User: The target is a bacterial adenylyl-sulfate kinase: MLIIFGGLPGSGKSTIAQALALELQTTYLRLDSIEQAIRSASSLPVGADVGPAGYVVLYRIAVDNLRLGRTVIADTVNSIDITRAAFRATAREANRAFIEVEIMCSDKTVHQHRAESRVSTVEGLIPPTWNQIQARKFEPWTPDLRIDTTLLSVEESVMEIMKLVKQVRTDQT

The starting antibody Fv, numbered sequentially along each chain, is: VH: QVQLQESGPGLVKPSQTLSLTCTVSAYSVYQRILYNWIRQHPGKGLEWIGYINTDGRTDYNPSLKSRVTISRDTSKNQFSLKLSSVTAADTAVYYCARRLKYTDFASWGQGTTLTVSS VL: DIQMTQSPSSLSASVGDRVTITCRASQNIFNELAWYQQKPGKVPKPLIYSANKLKSGVPSRFSGSGSGTDFTLTISSLQPEDVATYFCHQYFDDKPTFGAGTKLELK

The two are predicted to dock like this:
Amino acid sequence: MLIIFGGLPGSGKSTIAQALALELQTTYLRLDSIEQAIRSASSLPVGADVGPAGYVVLYRIAVDNLRLGRTVIADTVNSIDITRAAFRATAREANRAFIEVEIMCSDKTVHQHRAESRVSTVEGLIPPTWNQIQARKFEPWTPDLRIDTTLLSVEESVMEIMKLVKQVRTDQT
Amino acid sequence: QVQLQESGPGLVKPSQTLSLTCTVSAYSVYQRILYNWIRQHPGKGLEWIGYINTDGRTDYNPSLKSRVTISRDTSKNQFSLKLSSVTAADTAVYYCARRLKYTDFASWGQGTTLTVSS
Amino acid sequence: DIQMTQSPSSLSASVGDRVTITCRASQNIFNELAWYQQKPGKVPKPLIYSANKLKSGVPSRFSGSGSGTDFTLTISSLQPEDVATYFCHQYFDDKPTFGAGTKLELK
């Protein structure tokens, strides 16, 4: 199964995705890690835009792991339909089910505080500013599950996602 | 498991609005679940009318979109179809059906025949 | 919209015959295709999902094959109770479409 995350930086998305990956003992793929590795290996400036390269690498690694029968968590912003459609195609190429989970924070004060106080766990990565996050286009999305981290804890969020995973596996048989 | 049952009038006059209700035995709140209306004209194939999800988001067959409204009442475990300005061409068996997004229709109602009498 | 072209529109066969019915999608739908059986006055009954996977309780004489755009339903040895209309259905996107159906009759 491919578990496809989407959400703005500072929303709590990576915290939930990592907690879920630990609970399910899955393959966890983080776009920020991939893009930072590309910058470092290519001697690009700090914060350089690598275009679609990080996503393309992530899709390919995801297909490989899905074909081995592993569940894969894709941790990306996933802000536009192009990447969303590509994730669905990734799961389909591997002949695996998928779910789409949007993580958001409806309280802008809490969201801003998280974004500005965030310490990156990716070596050498500079987190985006609040202005950069607010300027980021996030196209309207109809996910399978939308989680508001203003309302749900990390543990509660993981439980809701796990219920959906179980339901999708049951309904397909 | 999940059971669906259509209810509504068997006969509607031309130019009126058709109104059908589907009662669901276990209405789920997950957005991945799509509650659909499908119809079948006499001696013909199936035609998808539209769906409503658990958030109230709808999508409709483009050929019917101008005349169709699908709505829900989660307190009664129901969703409804309204089709305006009916003609004899709207005579069909109407089904409600439930699926997960990106899966087949696992649950169907029994169907209700609607006749538009000119 | 994804168009589903189903053929033949009707078919006559004898008990014990091998029957094949085809569907073609207007675009790649991978394996996201289902087959339904409908008897007169009855609701559609799901037979096959994911192009080739049998629903629980469906007799093993039914099989599905294909991927991408071309799909086939096969009945290996026709039984009298298999007289019905058969539909394909794509669920690749959230706007489902159906084949026009194949009426299967006994000779």

Model: All structures and outcomes here are computed rather than measured, with each swap's effect inferred from the predicted interface.

User: Tell me whether heavy R57G affects how the antibody binds the target.

Model: It seems to: predicted binding improves greatly. The starting design cannot be placed reliably on the target, whereas this variant can. Heavy G57, in CDR-H2, makes no consistent contact itself, so the gain may come from removing a long, charged side chain that hinders docking, or from letting the loop bend differently. This variant becomes the template.

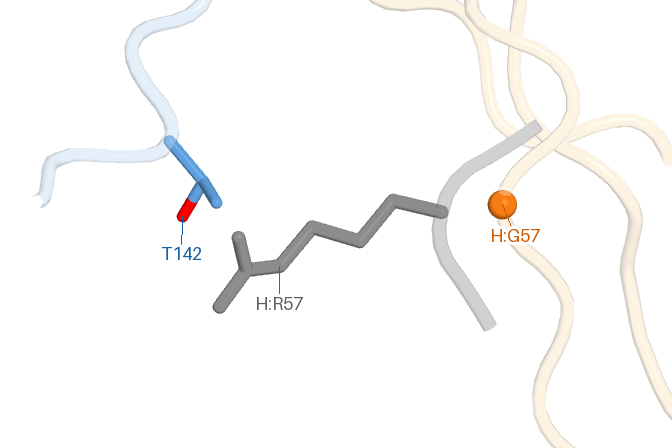
Heavy R57G is shown with target T142, with the old side chain in gray, the new residue in orange and the target in blue. The close-ups each come from a single predicted structure, whose polar contacts are dashed; the text goes by what most predictions agree on, which may be fewer bonds.

User: Does light F30D tend to improve or spoil binding?

Model: It tends to spoil it badly in the predictions. Light F30, in CDR-L1, rests against target R92, and with aspartate there the antibody has no dependable placement. An acid might look like a natural partner for arginine, but this spot apparently needs the broad surface of a ring. The template keeps F30.

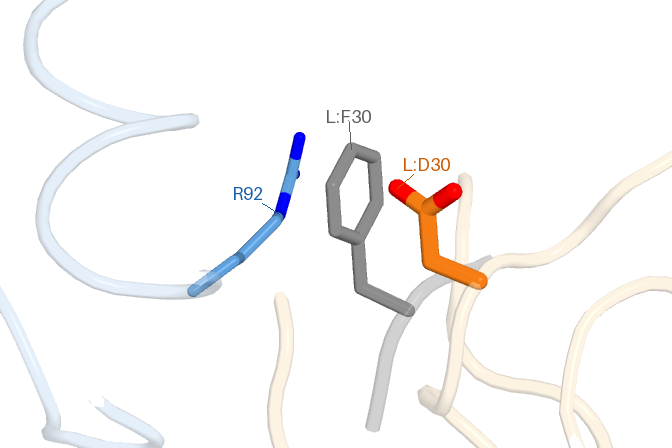
Light F30D is shown with target R92.

User: Would heavy Y30L outcompete the template for the target?

Model: Yes, it is predicted to. Heavy Y30, in CDR-H1, touches target L152 and E160, while leucine touches only E160. The smaller side chain may fit more easily, though the contacts alone do not explain the gain. The swap is carried forward.

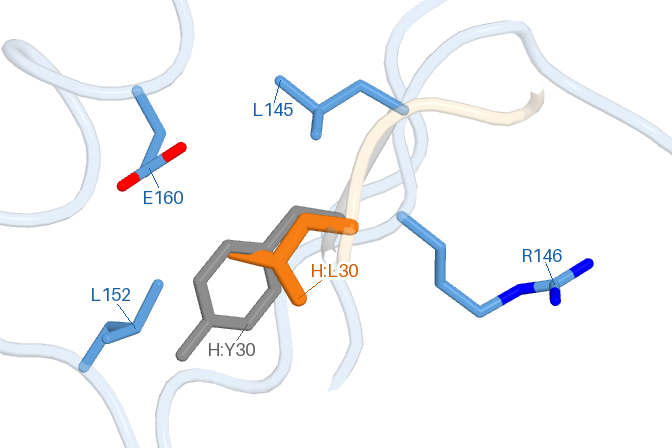
Heavy Y30L is shown with target L145, R146, L152 and E160.

User: State whether light F30Y/E32D is favourable or unfavourable for binding.

Model: Favourable, as modelled. Both CDR-L1 residues keep their hold on target R92: Y30 still lays a ring against it, and the shorter D32 preserves the contact and salt bridge. Elsewhere, heavy R32 loses a hydrogen bond to the backbone of target P143. These contacts reveal no clear cause, and neither swap can be credited alone. Both enter the template.

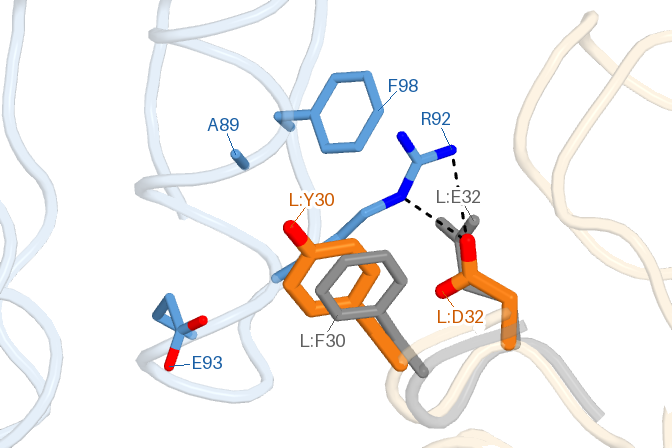
Light F30Y/E32D is shown with target A89, R92, E93 and F98.

User: Does heavy L30G/L100V affect binding?

Model: It seems to: predicted binding weakens sharply. Heavy L30 lies against target E160, and heavy L100, in CDR-H3, against target L164. With the smaller residues the antibody shifts, leaving G30 grazing target Q167 and V100 against target D171.

Heavy R32 gains a salt bridge to target D144, a hydrogen bond to the target's F98 backbone and contact with target V168. However, it loses its backbone pairing with D144 and its contact with target T142, and heavy K101 stops hydrogen bonding to T142. The leucines may help seat the antibody, but this round cannot separate their roles. Both stay.

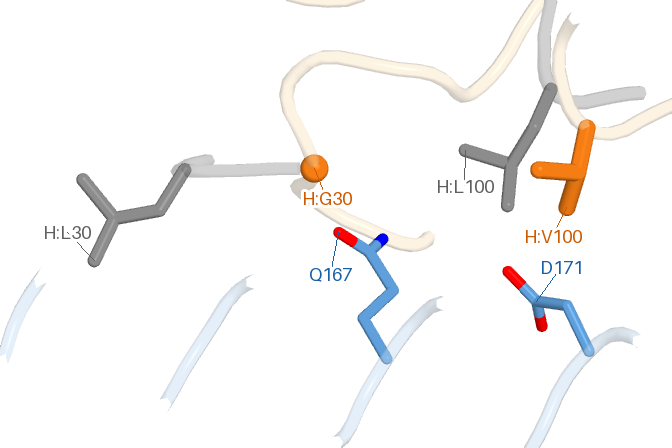
Heavy L30G/L100V is shown with target Q167 and D171, with the old binder laid onto the new pose.

User: Is light S50K/F92L likely to improve or spoil binding?

Model: It is predicted to spoil it severely. In CDR-L2, light S50 skims target N95, and lysine only brushes target N95, R96 and Q172. In CDR-L3, light L92 retains phenylalanine's contact and backbone hydrogen bond with target R92, but light D32 no longer sits snugly against that arginine. Heavy L30 moves from target E160 to Q167, heavy Q31 leaves target L164, and heavy L100 picks up target V168.

A positive charge near target R96 could be responsible, as could the lost ring beside R92. Neither swap is kept.

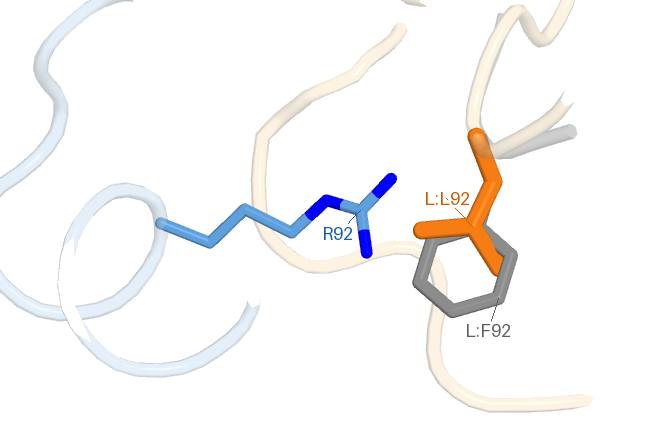
Light F92L is shown with target R92.

User: Would light F92Y outcompete the template?

Model: Plausibly not; they look evenly matched in the predictions. Tyrosine keeps the contact with target R92, and the hydrogen bond comes from the antibody's backbone, which the swap preserves. The added hydroxyl seems to offer nothing, so light F92 stays.

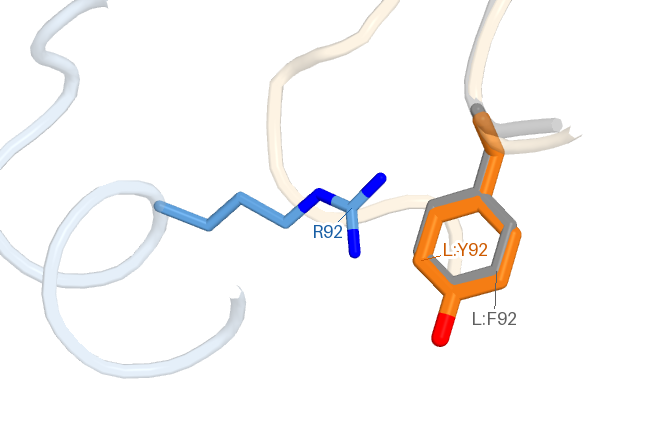
Light F92Y is shown with target R92.

User: Is heavy Y102N favourable or unfavourable?

Model: Strongly unfavourable, by prediction. Heavy Y102, in CDR-H3, lies against target R88 and F98, whereas asparagine reaches only F98. Heavy L30 also trades target E160 for L164, which heavy Q31 lets go. A new salt bridge from heavy R32 to target D144 and a contact from heavy L100 to target Q167 do not compensate. A small amide probably cannot fill the space the ring occupies. The template is unchanged.

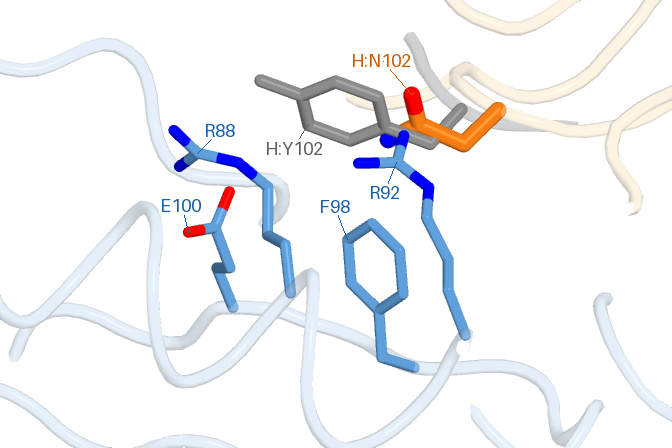
Heavy Y102N is shown with target R88, R92, F98 and E100.

User: Tell me whether heavy Y102H affects binding.

Model: It seems to: modelled binding weakens. Histidine keeps contact with both target R88 and F98, though heavy K101 loses its hydrogen bond to target T142. The penalty is milder than with asparagine, suggesting that a smaller, more polar ring partly replaces tyrosine. Heavy Y102 remains.

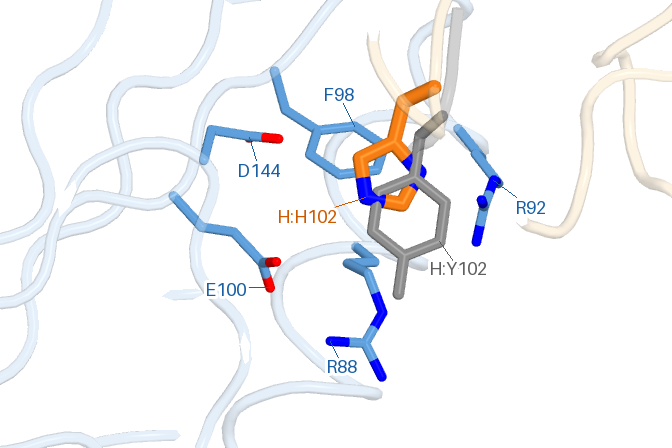
Heavy Y102H is shown with target R88, R92, F98, E100 and D144.

User: Does heavy L100I tend to improve or spoil binding?

Model: It is expected to spoil it. Leucine meets the hydrophobic target L164, while isoleucine instead meets the polar target D144 and Q167. Light D32 also loses its close fit against target R92. Branching nearer the backbone may steer the side chain away from its nonpolar partner, which would also fit valine's behaviour in the earlier double swap. Leucine stays.

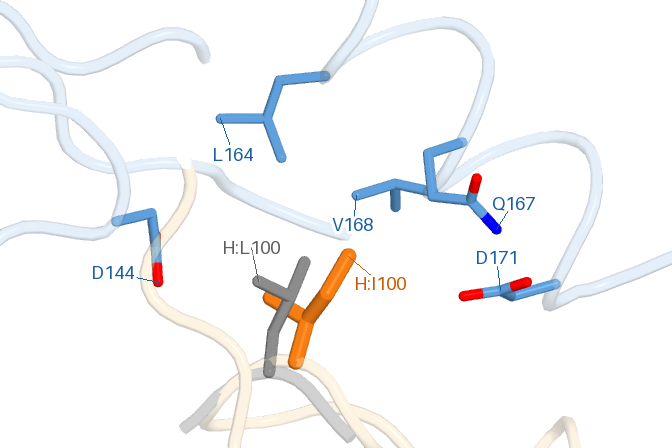
Heavy L100I is shown with target D144, L164, Q167, V168 and D171.

User: Would light S50Y outcompete the template?

Model: No, it is predicted to lose. Where serine only grazes target N95, tyrosine presses against target R96 and A97, and light N31 gains a hydrogen bond to N95. The added contacts do not explain the loss. Crowding is one possibility, consistent with the round that put lysine here. Light S50 is retained.

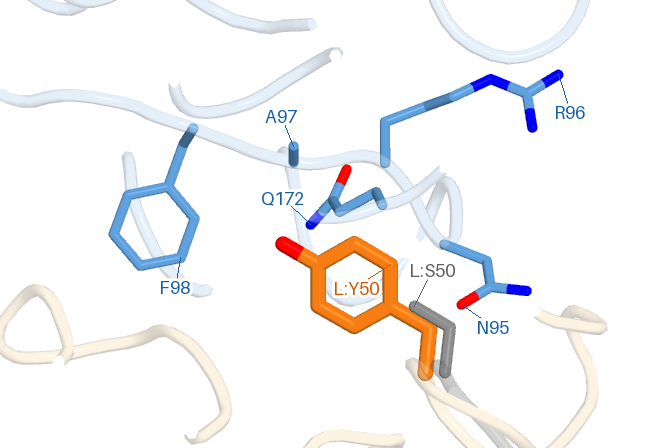
Light S50Y is shown with target N95, R96, A97, F98 and Q172.

User: State whether light Y49N is favourable or unfavourable.

Model: Neither; it looks neutral in the predictions. Light Y49, a framework residue, leans on target Q172 and hydrogen bonds to its backbone, while asparagine hardly reaches target D171 and Q172. Those tyrosine contacts therefore seem dispensable, but with no gain the template keeps Y49.

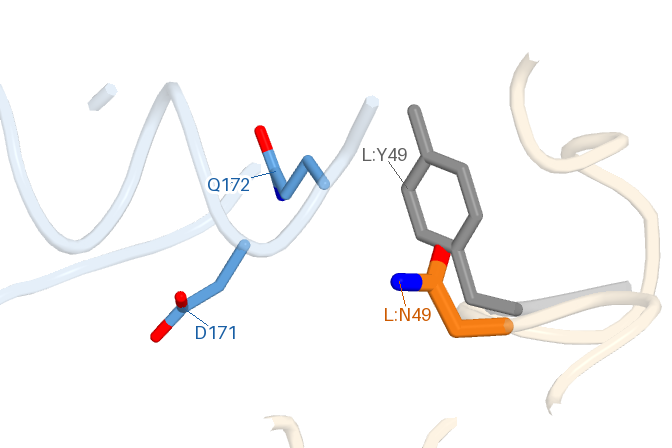
Light Y49N is shown with target D171 and Q172.

User: Does heavy Q31I change how the antibody binds?

Model: It seems to: predicted binding improves. Heavy Q31, in CDR-H1, touches target L164, and isoleucine covers both K163 and L164 on that helix. A nonpolar side chain plausibly suits the leucine and the hydrocarbon stretch of the lysine. Heavy R32 also regains its hydrogen bond to the backbone of target P143. The swap joins the template.

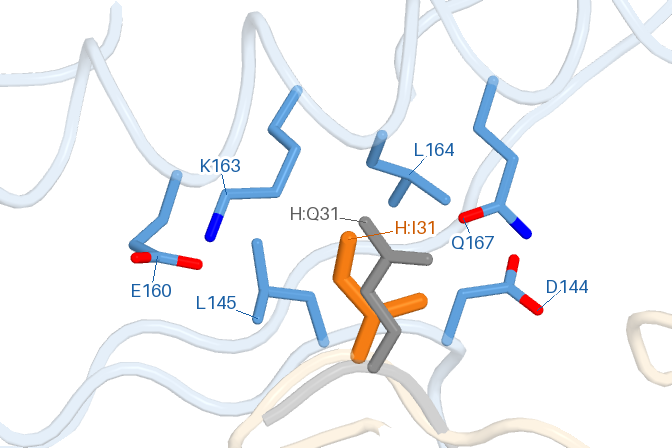
Heavy Q31I is shown with target D144, L145, E160, K163, L164 and Q167.

User: Does light S56R tend to improve or spoil binding?

Model: It seems to do neither, as modelled. Light S56, in CDR-L2, sits against target T173, which arginine only brushes. T173 ends the target chain and may be too mobile to matter much. The template keeps serine.

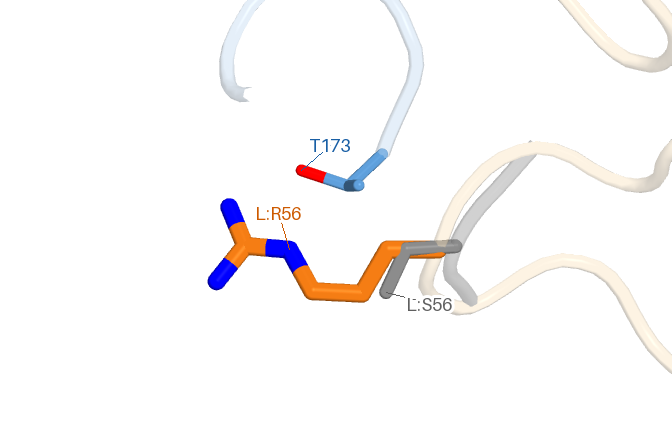
Light S56R is shown with target T173.

User: Would heavy L30K outcompete the template?

Model: Plausibly not; their predicted binding is about equal. Lysine lies against target E160 as leucine does, without forming a salt bridge there, so its hydrocarbon portion may simply stand in for leucine. A salt bridge does appear between heavy R98 and target D171, but brings no net gain. Heavy L30 stays.

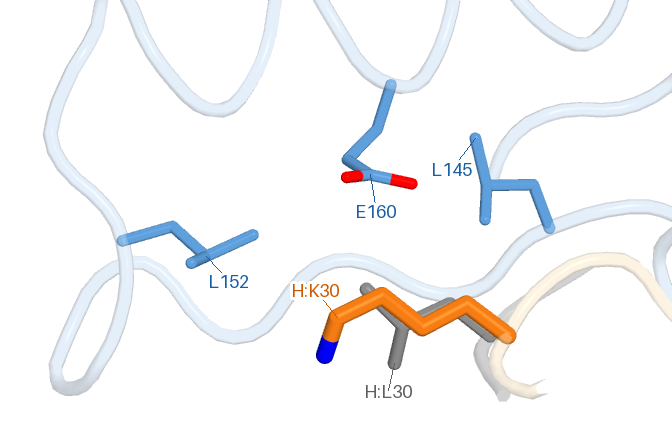
Heavy L30K is shown with target L145, L152 and E160.

User: Which design is best overall, and what does this target want from a binder?

Model: The best carries heavy Y30L/Q31I/R57G and light F30Y/E32D, and is predicted to bind far better than the start, with a confidently modelled interface: VH: QVQLQESGPGLVKPSQTLSLTCTVSAYSVLIRILYNWIRQHPGKGLEWIGYINTDGGTDYNPSLKSRVTISRDTSKNQFSLKLSSVTAADTAVYYCARRLKYTDFASWGQGTTLTVSS VL: DIQMTQSPSSLSASVGDRVTITCRASQNIYNDLAWYQQKPGKVPKPLIYSANKLKSGVPSRFSGSGSGTDFTLTISSLQPEDVATYFCHQYFDDKPTFGAGTKLELK

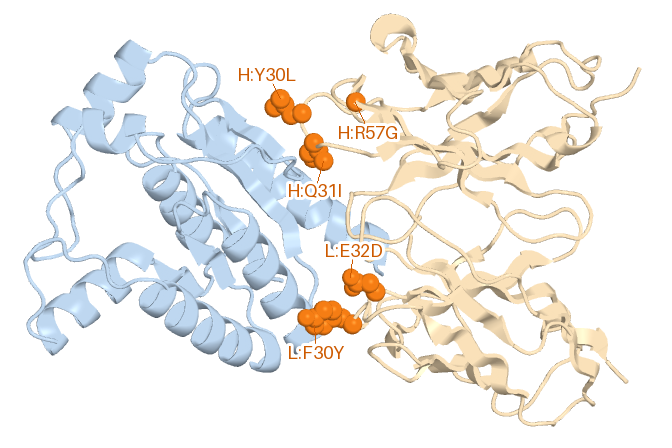
The whole final complex is shown with the target in pale blue, the binder in pale orange and the side chains that differ from the start as orange spheres.

The predictions favour aromatic rings against the target's helical arginines. Target R92 is met by light Y30 and F92, with a salt bridge from light D32. Heavy Y102 spans target R88 and F98 and hydrogen bonds to R88. Along the target helix bearing E160, K163 and L164, they favour medium-sized aliphatic side chains: isoleucine at heavy 31, leucine at heavy 100 and leucine at heavy 30, where lysine also serves. Heavy R32 and K101, never swapped themselves, hydrogen bond to the target's T142–D144 loop. Glycine is strongly preferred to arginine at heavy 57.

The predictions argue against aspartate at light 30, smaller polar residues at heavy 102, branching near the backbone at heavy 100 and bulk at light 50. Contacts from light 49 and 56 to the target's tail appear to matter little.